Client: The target is a thioredoxin-like fold domain-containing protein from a marine sediment metagenome, possibly just one domain of it: MKPNKVSITIISIPDCPPCDKLKIIIDDLLANNKFLKKYVTEVSIKRFSKKHNEFPVFQIYNNETGNLVYEVIGCYGQATVFWKLIKWIMPNGK

The starting nanobody, numbered sequentially along its chain, is: EVQLVESGGGLVQAGGSLRLSCVASGITLSDNVMAWYRQPPGNERDWVATIYQNMTMDADSVKGRFTVSRDNAKNTLYLQMNSLEPEDTATYYCWDLQNEIWGQGTLVTVSS

Predicted starting complex, target first:
Amino acid sequence: MKPNKVSITIISIPDCPPCDKLKIIIDDLLANNKFLKKYVTEVSIKRFSKKHNEFPVFQIYNNETGNLVYEVIGCYGQATVFWKLIKWIMPNGK
Amino acid sequence: EVQLVESGGGLVQAGGSLRLSCVASGITLSDNVMAWYRQPPGNERDWVATIYQNMTMDADSVKGRFTVSRDNAKNTLYLQMNSLEPEDTATYYCWDLQNEIWGQGTLVTVSS
Repeated sequence: MKPNKVSITIISIPDCPPCDKLKIIIDDLLANNKFLKKYVTEVSIKRFSKKHNEFPVFQIYNNETGNLVYEVIGCYGQATVFWKLIKWIMPNGK
Repeated sequence: EVQLVESGGGLVQAGGSLRLSCVASGITLSDNVMAWYRQPPGNERDWVATIYQNMTMDADSVKGRFTVSRDNAKNTLYLQMNSLEPEDTATYYCWDLQNEIWGQGTLVTVSS
């Protein structure tokens, strides 16, 4: 079993301080934990989604399958974001 | 050369406790994301618990019963297993995310 490579998408809107905070948290995590850069291969920001009425939306995709594996609304603390990334990077993390 | 060696497995009665050890050589555990996995007989290897620095995350199936910890002076990862059930019978492996290596495993058998 091998670790999974993942991609992050942030769905945001203009004038959204919690969206900005989430981006900063993700940037800080990747800067301070070099091993995460090995497995988090992309961070994308999308400005609008017809499916969503509350923001930010934090999404994790599995790169091999292309599937959305995790989605949550809101800006959570750095430890929470870290552990969600680790969960979906880890082999058979469920 | 990087190696992880698990020990402490054995036969234990249901309701009992057991502590597993994973000794690392060739790396310093304190900076790594380390995990315990288990493979029940005839099944896939399942995640049990992860530790990074002083933070831990546990699988729902073991939450409240198992505790992962680390002794940096001994370069050793521990899994304290309490309130053991027959369903906990498995080979237990430690794993290092950064080096992508597994130990050889230690067998835990929980009898009724």

How does it sit?

Consultant: All structures and outcomes here are a model's predictions, plausible but untested by experiment. The binder's CDR1 reaches target F35, while CDR2 lies against F35, F82 and W83, all on helices. CDR3 meets target P3, F35, K38, Y39, M90 and P91, and the framework touches loop residues near both ends of the target chain.

Client: What does L to Y at position 97, in CDR3, do?

Consultant: The mutant ranks far worse than the start. Binder L97 rests against target P3, F35 and Y39, and its backbone hydrogen-bonds to Y39. Tyrosine leaves no reliable pose, perhaps because its ring is too large for that space.

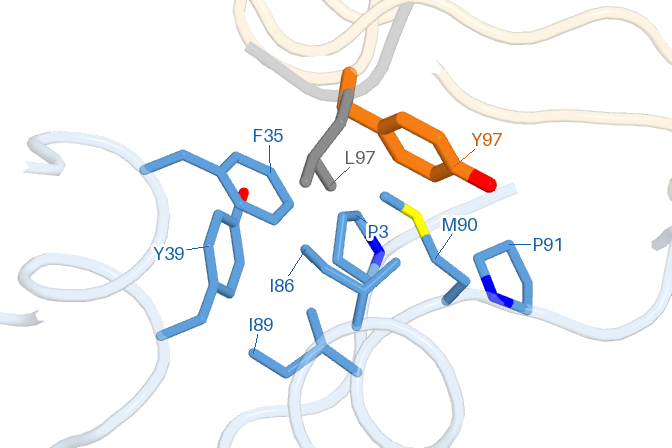
The L to Y replacement at position 97 near target P3, F35 and Y39, with the old side chain gray, the new one orange and target residues blue. Each close-up shows one of several predicted models, with close polar atoms joined by dashes; the text goes by what most predictions agree on, which may be fewer bonds.

Client: And E to W at position 100, also in CDR3?

Consultant: The modelled interface deteriorates sharply. Binder E100 touches target P3, forms a salt bridge with K38 and hydrogen-bonds to Y39. Tryptophan cannot supply that negative charge, and the model finds no convincing placement for the binder.

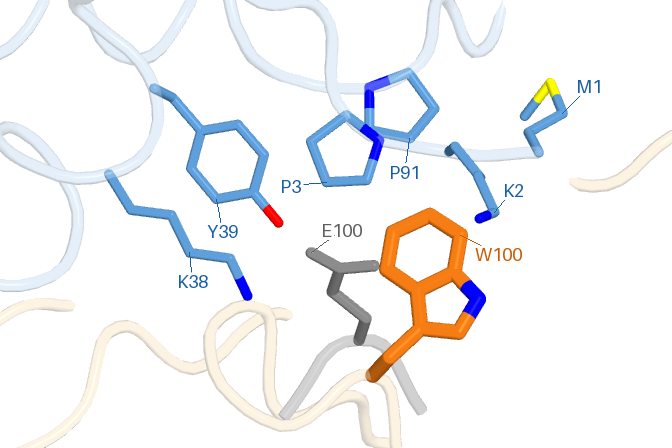
E to W at position 100, near target P3, K38 and Y39.

Client: What about V to F at position 33, in CDR1?

Consultant: It is inferior by the score. Valine touches target F35, and phenylalanine adds F82 and I86. New framework hydrogen bonds reach target N92, but binder Y52 loses F35, and binder L97 loses P3 and its bond to Y39. The ring seems to gain contacts by unsettling its neighbors.

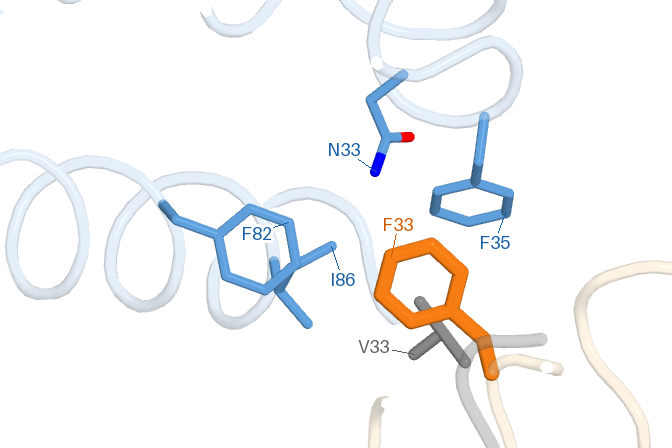
V to F at position 33, near target F35, F82 and I86.

Client: Suppose we combine M to L at position 57, Q to W at position 98 and E to W at position 100?

Consultant: That is computed to be highly unfavorable. Originally, binder M57 in CDR2 meets target W83, Q98 in CDR3 meets F35, and E100 pairs with K38. The mutant has no dependable pose. Tryptophan at 100 does this alone, so we learn little about the other two.

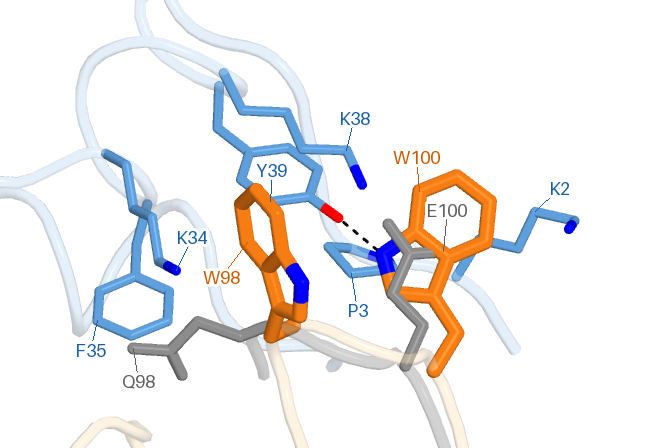
Q to W at position 98 and E to W at position 100, near target F35, K38 and Y39.

Client: How does Y to L at position 52, in CDR2, fare?

Consultant: It ranks worse. Tyrosine hydrogen-bonds to target N33 and lies against F35, F82 and W83. Leucine keeps only F82, and binder L97 loses its backbone bond to Y39. This aromatic patch apparently suits a ring with a polar tip.

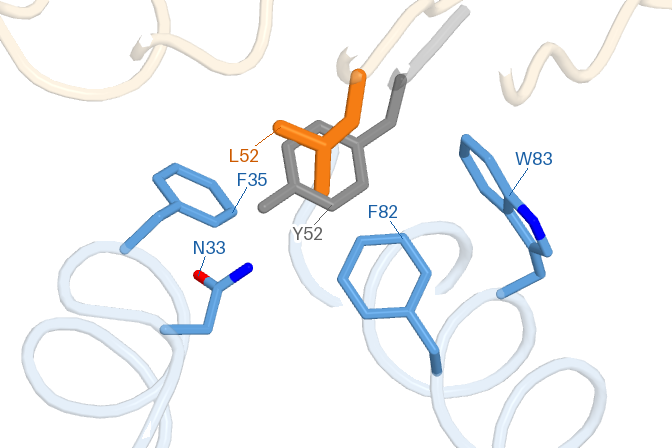
Y to L at position 52, near target N33, F35, F82 and W83.

Client: And T to I at position 28?

Consultant: The ranking is essentially unchanged. Neither side chain at this CDR1 position makes lasting contact with the target.

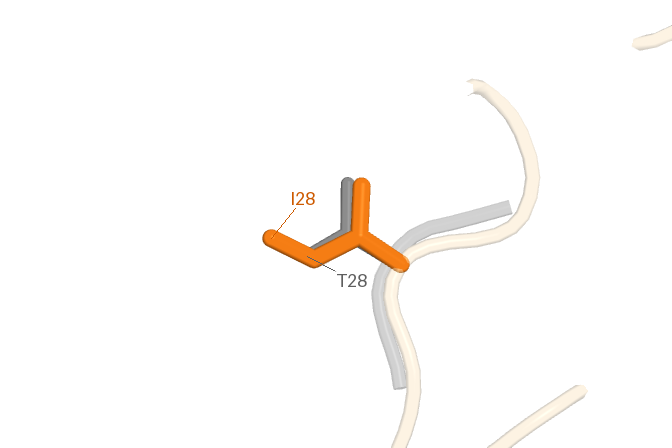
T to I at position 28, with no target residue close enough to draw.

Client: What of T to S at position 50, T to I at position 56 and Q to R at position 98 together?

Consultant: They rank about level with the start. In CDR2, serine keeps the contact with target W83, and either residue at 56 only grazes it. Arginine gives up target F35 and just brushes K38 and Y39, while binder W102 gains P91. Small effects could be cancelling.

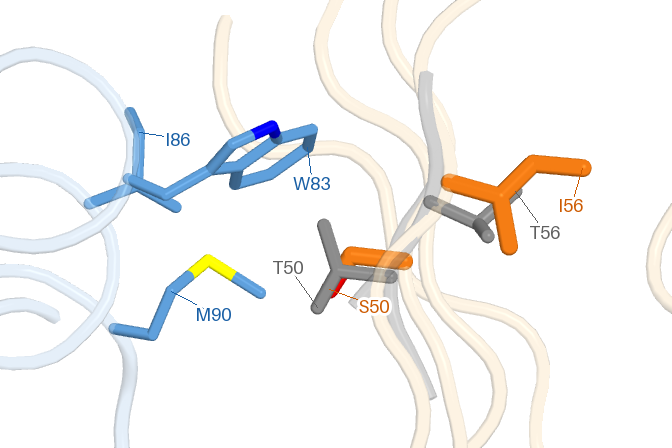
T to S at position 50 and T to I at position 56, near target W83, I86 and M90.

Client: What happens with N to S at position 99, in CDR3?

Consultant: The mutant is superior by the score and becomes the current lead. Neither residue holds a steady target contact, so contacts do not explain the gain. An effect on loop shape is one possibility.

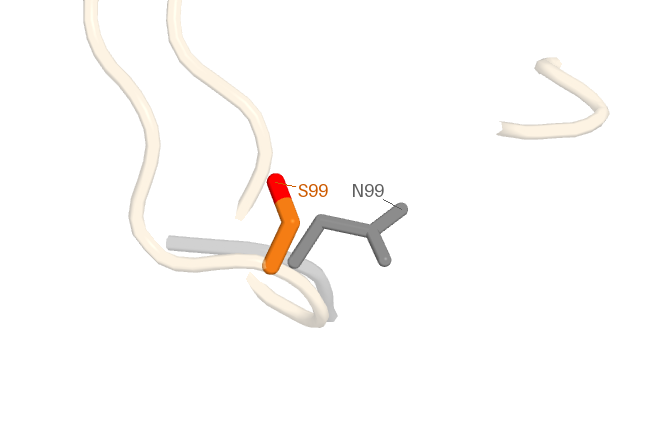
N to S at position 99, with no target residue close enough to draw.

Client: On that background, what about E to Y at position 100?

Consultant: It ranks far below the current lead. Tyrosine keeps target P3 and the hydrogen bond to Y39, and adds K2, but the K38 salt bridge disappears. Binder Q98 also loses F35, while T50 gains M90. Extra packing seems a poor substitute for the charge pair.

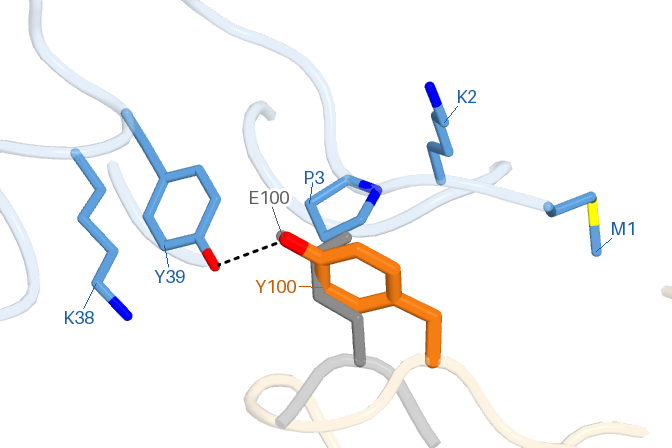
E to Y at position 100, near target K2, P3, K38 and Y39.

Client: And L to I at position 29, N to H at position 32 and M to N at position 57?

Consultant: The modelled interface improves, and this mutant, retaining S99, is now the current lead. Both CDR1 positions lack steady target contacts before and after, and asparagine at 57 meets target W83 as methionine does. The contacts show no clear cause, and no single replacement can take the credit.

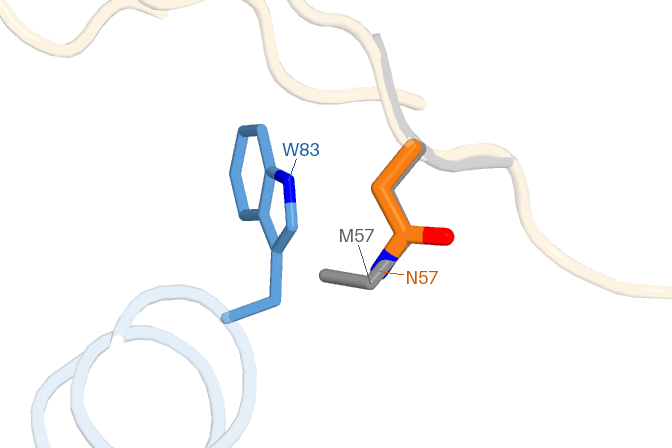
M to N at position 57, beside target W83.

Client: What does E to D at position 100 do?

Consultant: It is computed to be unfavorable. Aspartate keeps the charge and the contact with target P3, but loses both the K38 salt bridge and the Y39 hydrogen bond, despite added binder contacts with M1 and M90. Being one carbon shorter, it probably cannot reach those partners.

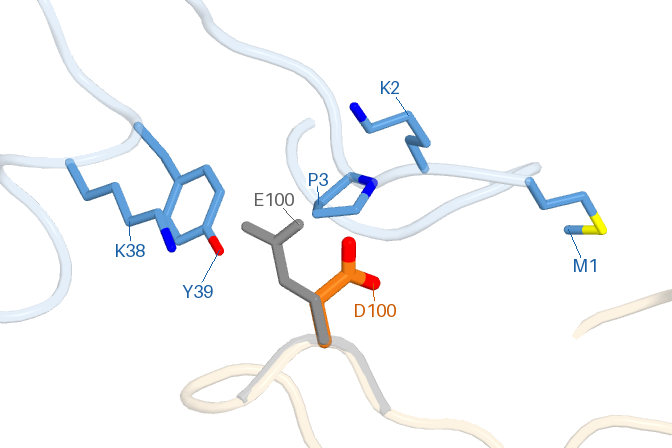
E to D at position 100, near target P3, K38 and Y39.

Client: And Q to W at position 98 by itself?

Consultant: That ranks worse than the current lead. Both side chains lie against target F35, so the added bulk brings no new partner, though the contacts leave the decline unexplained.

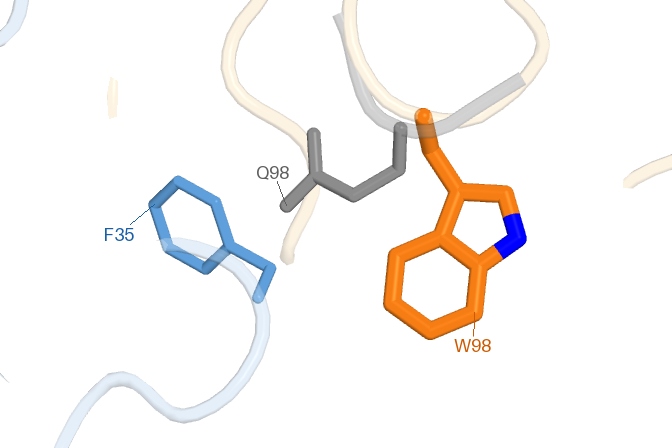
Q to W at position 98, beside target F35.

Client: How about L to W at position 97?

Consultant: It is greatly inferior by the score. In the current lead, leucine nestles among target P3, F35, Y39 and I89, with its backbone bonded to Y39. Tryptophan, like tyrosine, yields no trustworthy pose, which suggests limited room.

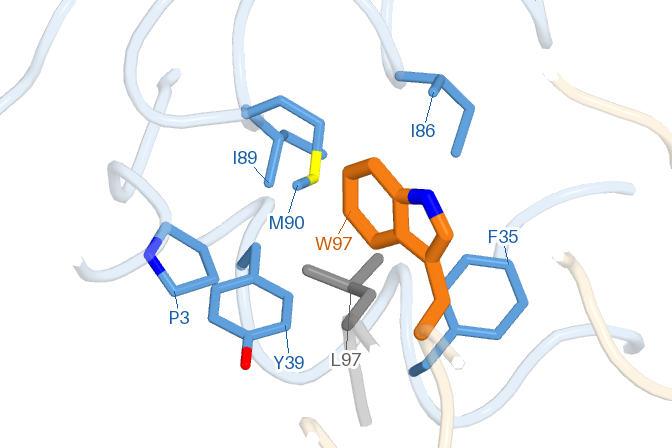
L to W at position 97, near target P3, F35, Y39 and I89.

Client: What about M to V at position 55, in CDR2?

Consultant: The score hardly moves, so the current lead stays. Methionine touches target F82 and W83, and the shorter valine only W83. That F82 contact looks dispensable.

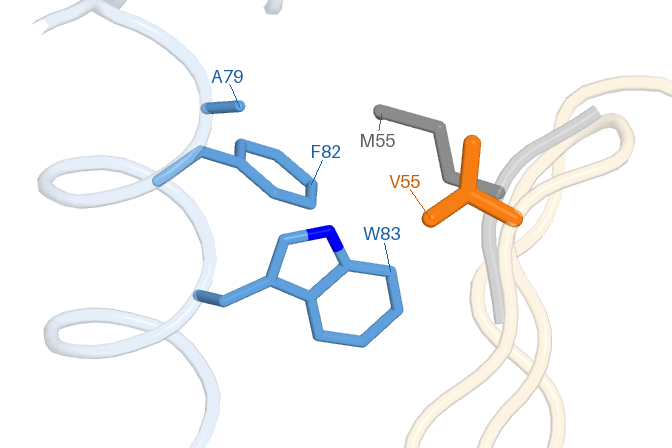
M to V at position 55, near target F82 and W83.

Client: And T to L at position 56?

Consultant: It is computed to be roughly neutral. Leucine, like threonine, only skims target W83, so its greasier side chain probably has little to bury.

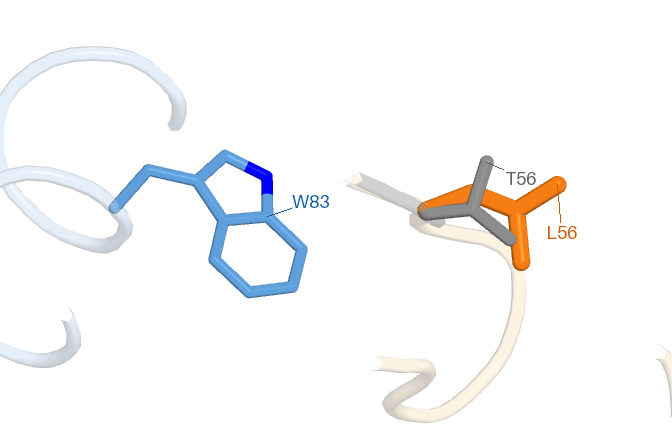
T to L at position 56, near target W83.

Client: Suppose we combine V to Q at position 33, T to S at position 50 and L to F at position 97?

Consultant: The modelled interface deteriorates severely. Binder residue 33 trades target F35 and I86 for F82, while serine keeps W83. Phenylalanine at 97 keeps F35 and reaches I86 and M90, but loses P3, Y39 and I89. Hydrogen bonds from binder residues 37, 52 and 97 vanish as the pose shifts. The earlier rings at 97 make phenylalanine a suspect, but its effect is not isolated.

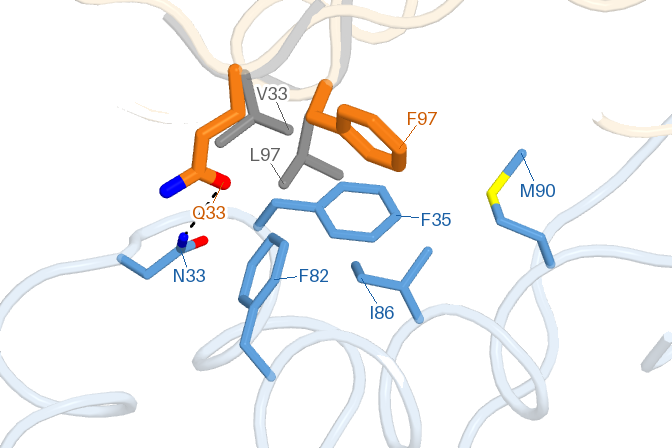
L to F at position 97 and V to Q at position 33, near target F35, F82, I86 and M90, with the old binder laid onto the new pose.

Client: What does N to I at position 57 do?

Consultant: It ties, more or less, with the current lead. Isoleucine meets target W83 just as asparagine does, suggesting that this spot accepts polar and nonpolar side chains alike.

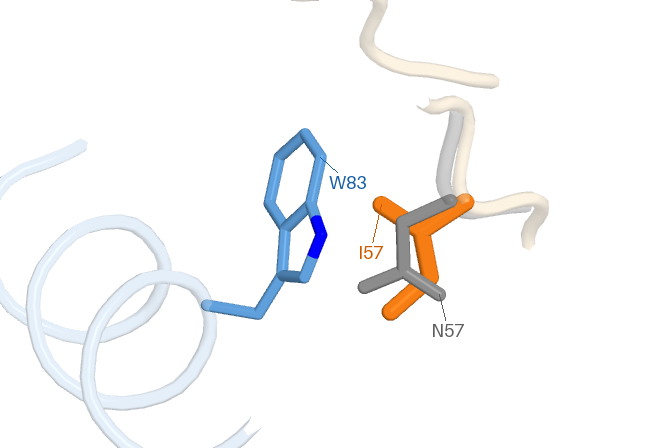
N to I at position 57, beside target W83.

Client: And W to Y at position 95, in CDR3?

Consultant: It ranks better and becomes the current lead. Tryptophan touches target P3, M90 and P91, and tyrosine keeps the latter two. The smaller ring may fit that loop more comfortably, though the lost contact alone does not explain a gain.

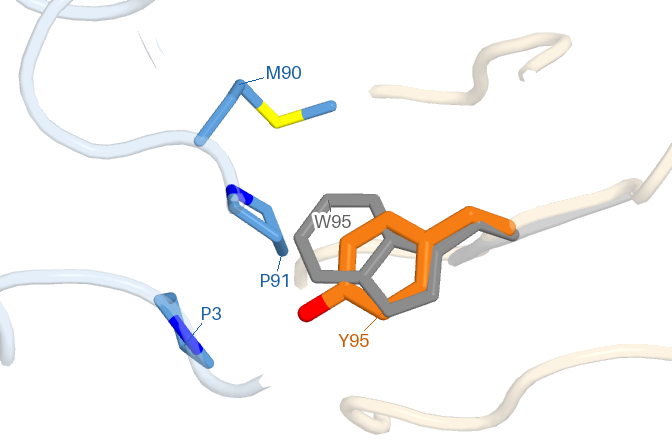
W to Y at position 95, near target P3, M90 and P91.

Client: Which design is best overall?

Consultant: That last mutant, which ranks far better than the start and has a confidently predicted interface. It carries L to I at position 29, N to H at 32, M to N at 57, W to Y at 95 and N to S at 99. Its sequence is: EVQLVESGGGLVQAGGSLRLSCVASGITISDHVMAWYRQPPGNERDWVATIYQNMTNDADSVKGRFTVSRDNAKNTLYLQMNSLEPEDTATYYCYDLQSEIWGQGTLVTVSS

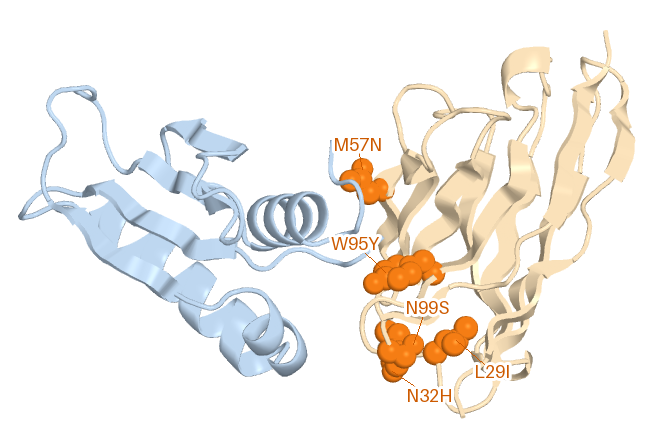
The final complex, with the target pale blue, the binder pale orange and side chains that differ from the start as orange spheres.

Client: So what does this target want from a binder?

Consultant: The predictions favor leucine at binder position 97, among target P3, F35, Y39, I89 and M90, and glutamate at 100, with the charge and reach for K38 and Y39. They favor a compact valine at 33 against target F35 and I86, tyrosine at 52 for N33, F35 and F82, and tyrosine at 95 against M90 and P91. Binder framework residues Y37, R45, D46 and W102 add polar links to the target's chain ends, although none is varied here.

Binder positions 55 to 57, around target W83, look tolerant, and serine is favored at 99 without steady contact. The predictions argue against aromatic rings at binder positions 33, 97 and 100, tryptophan at 98, a shorter acid at 100 and leucine at 52.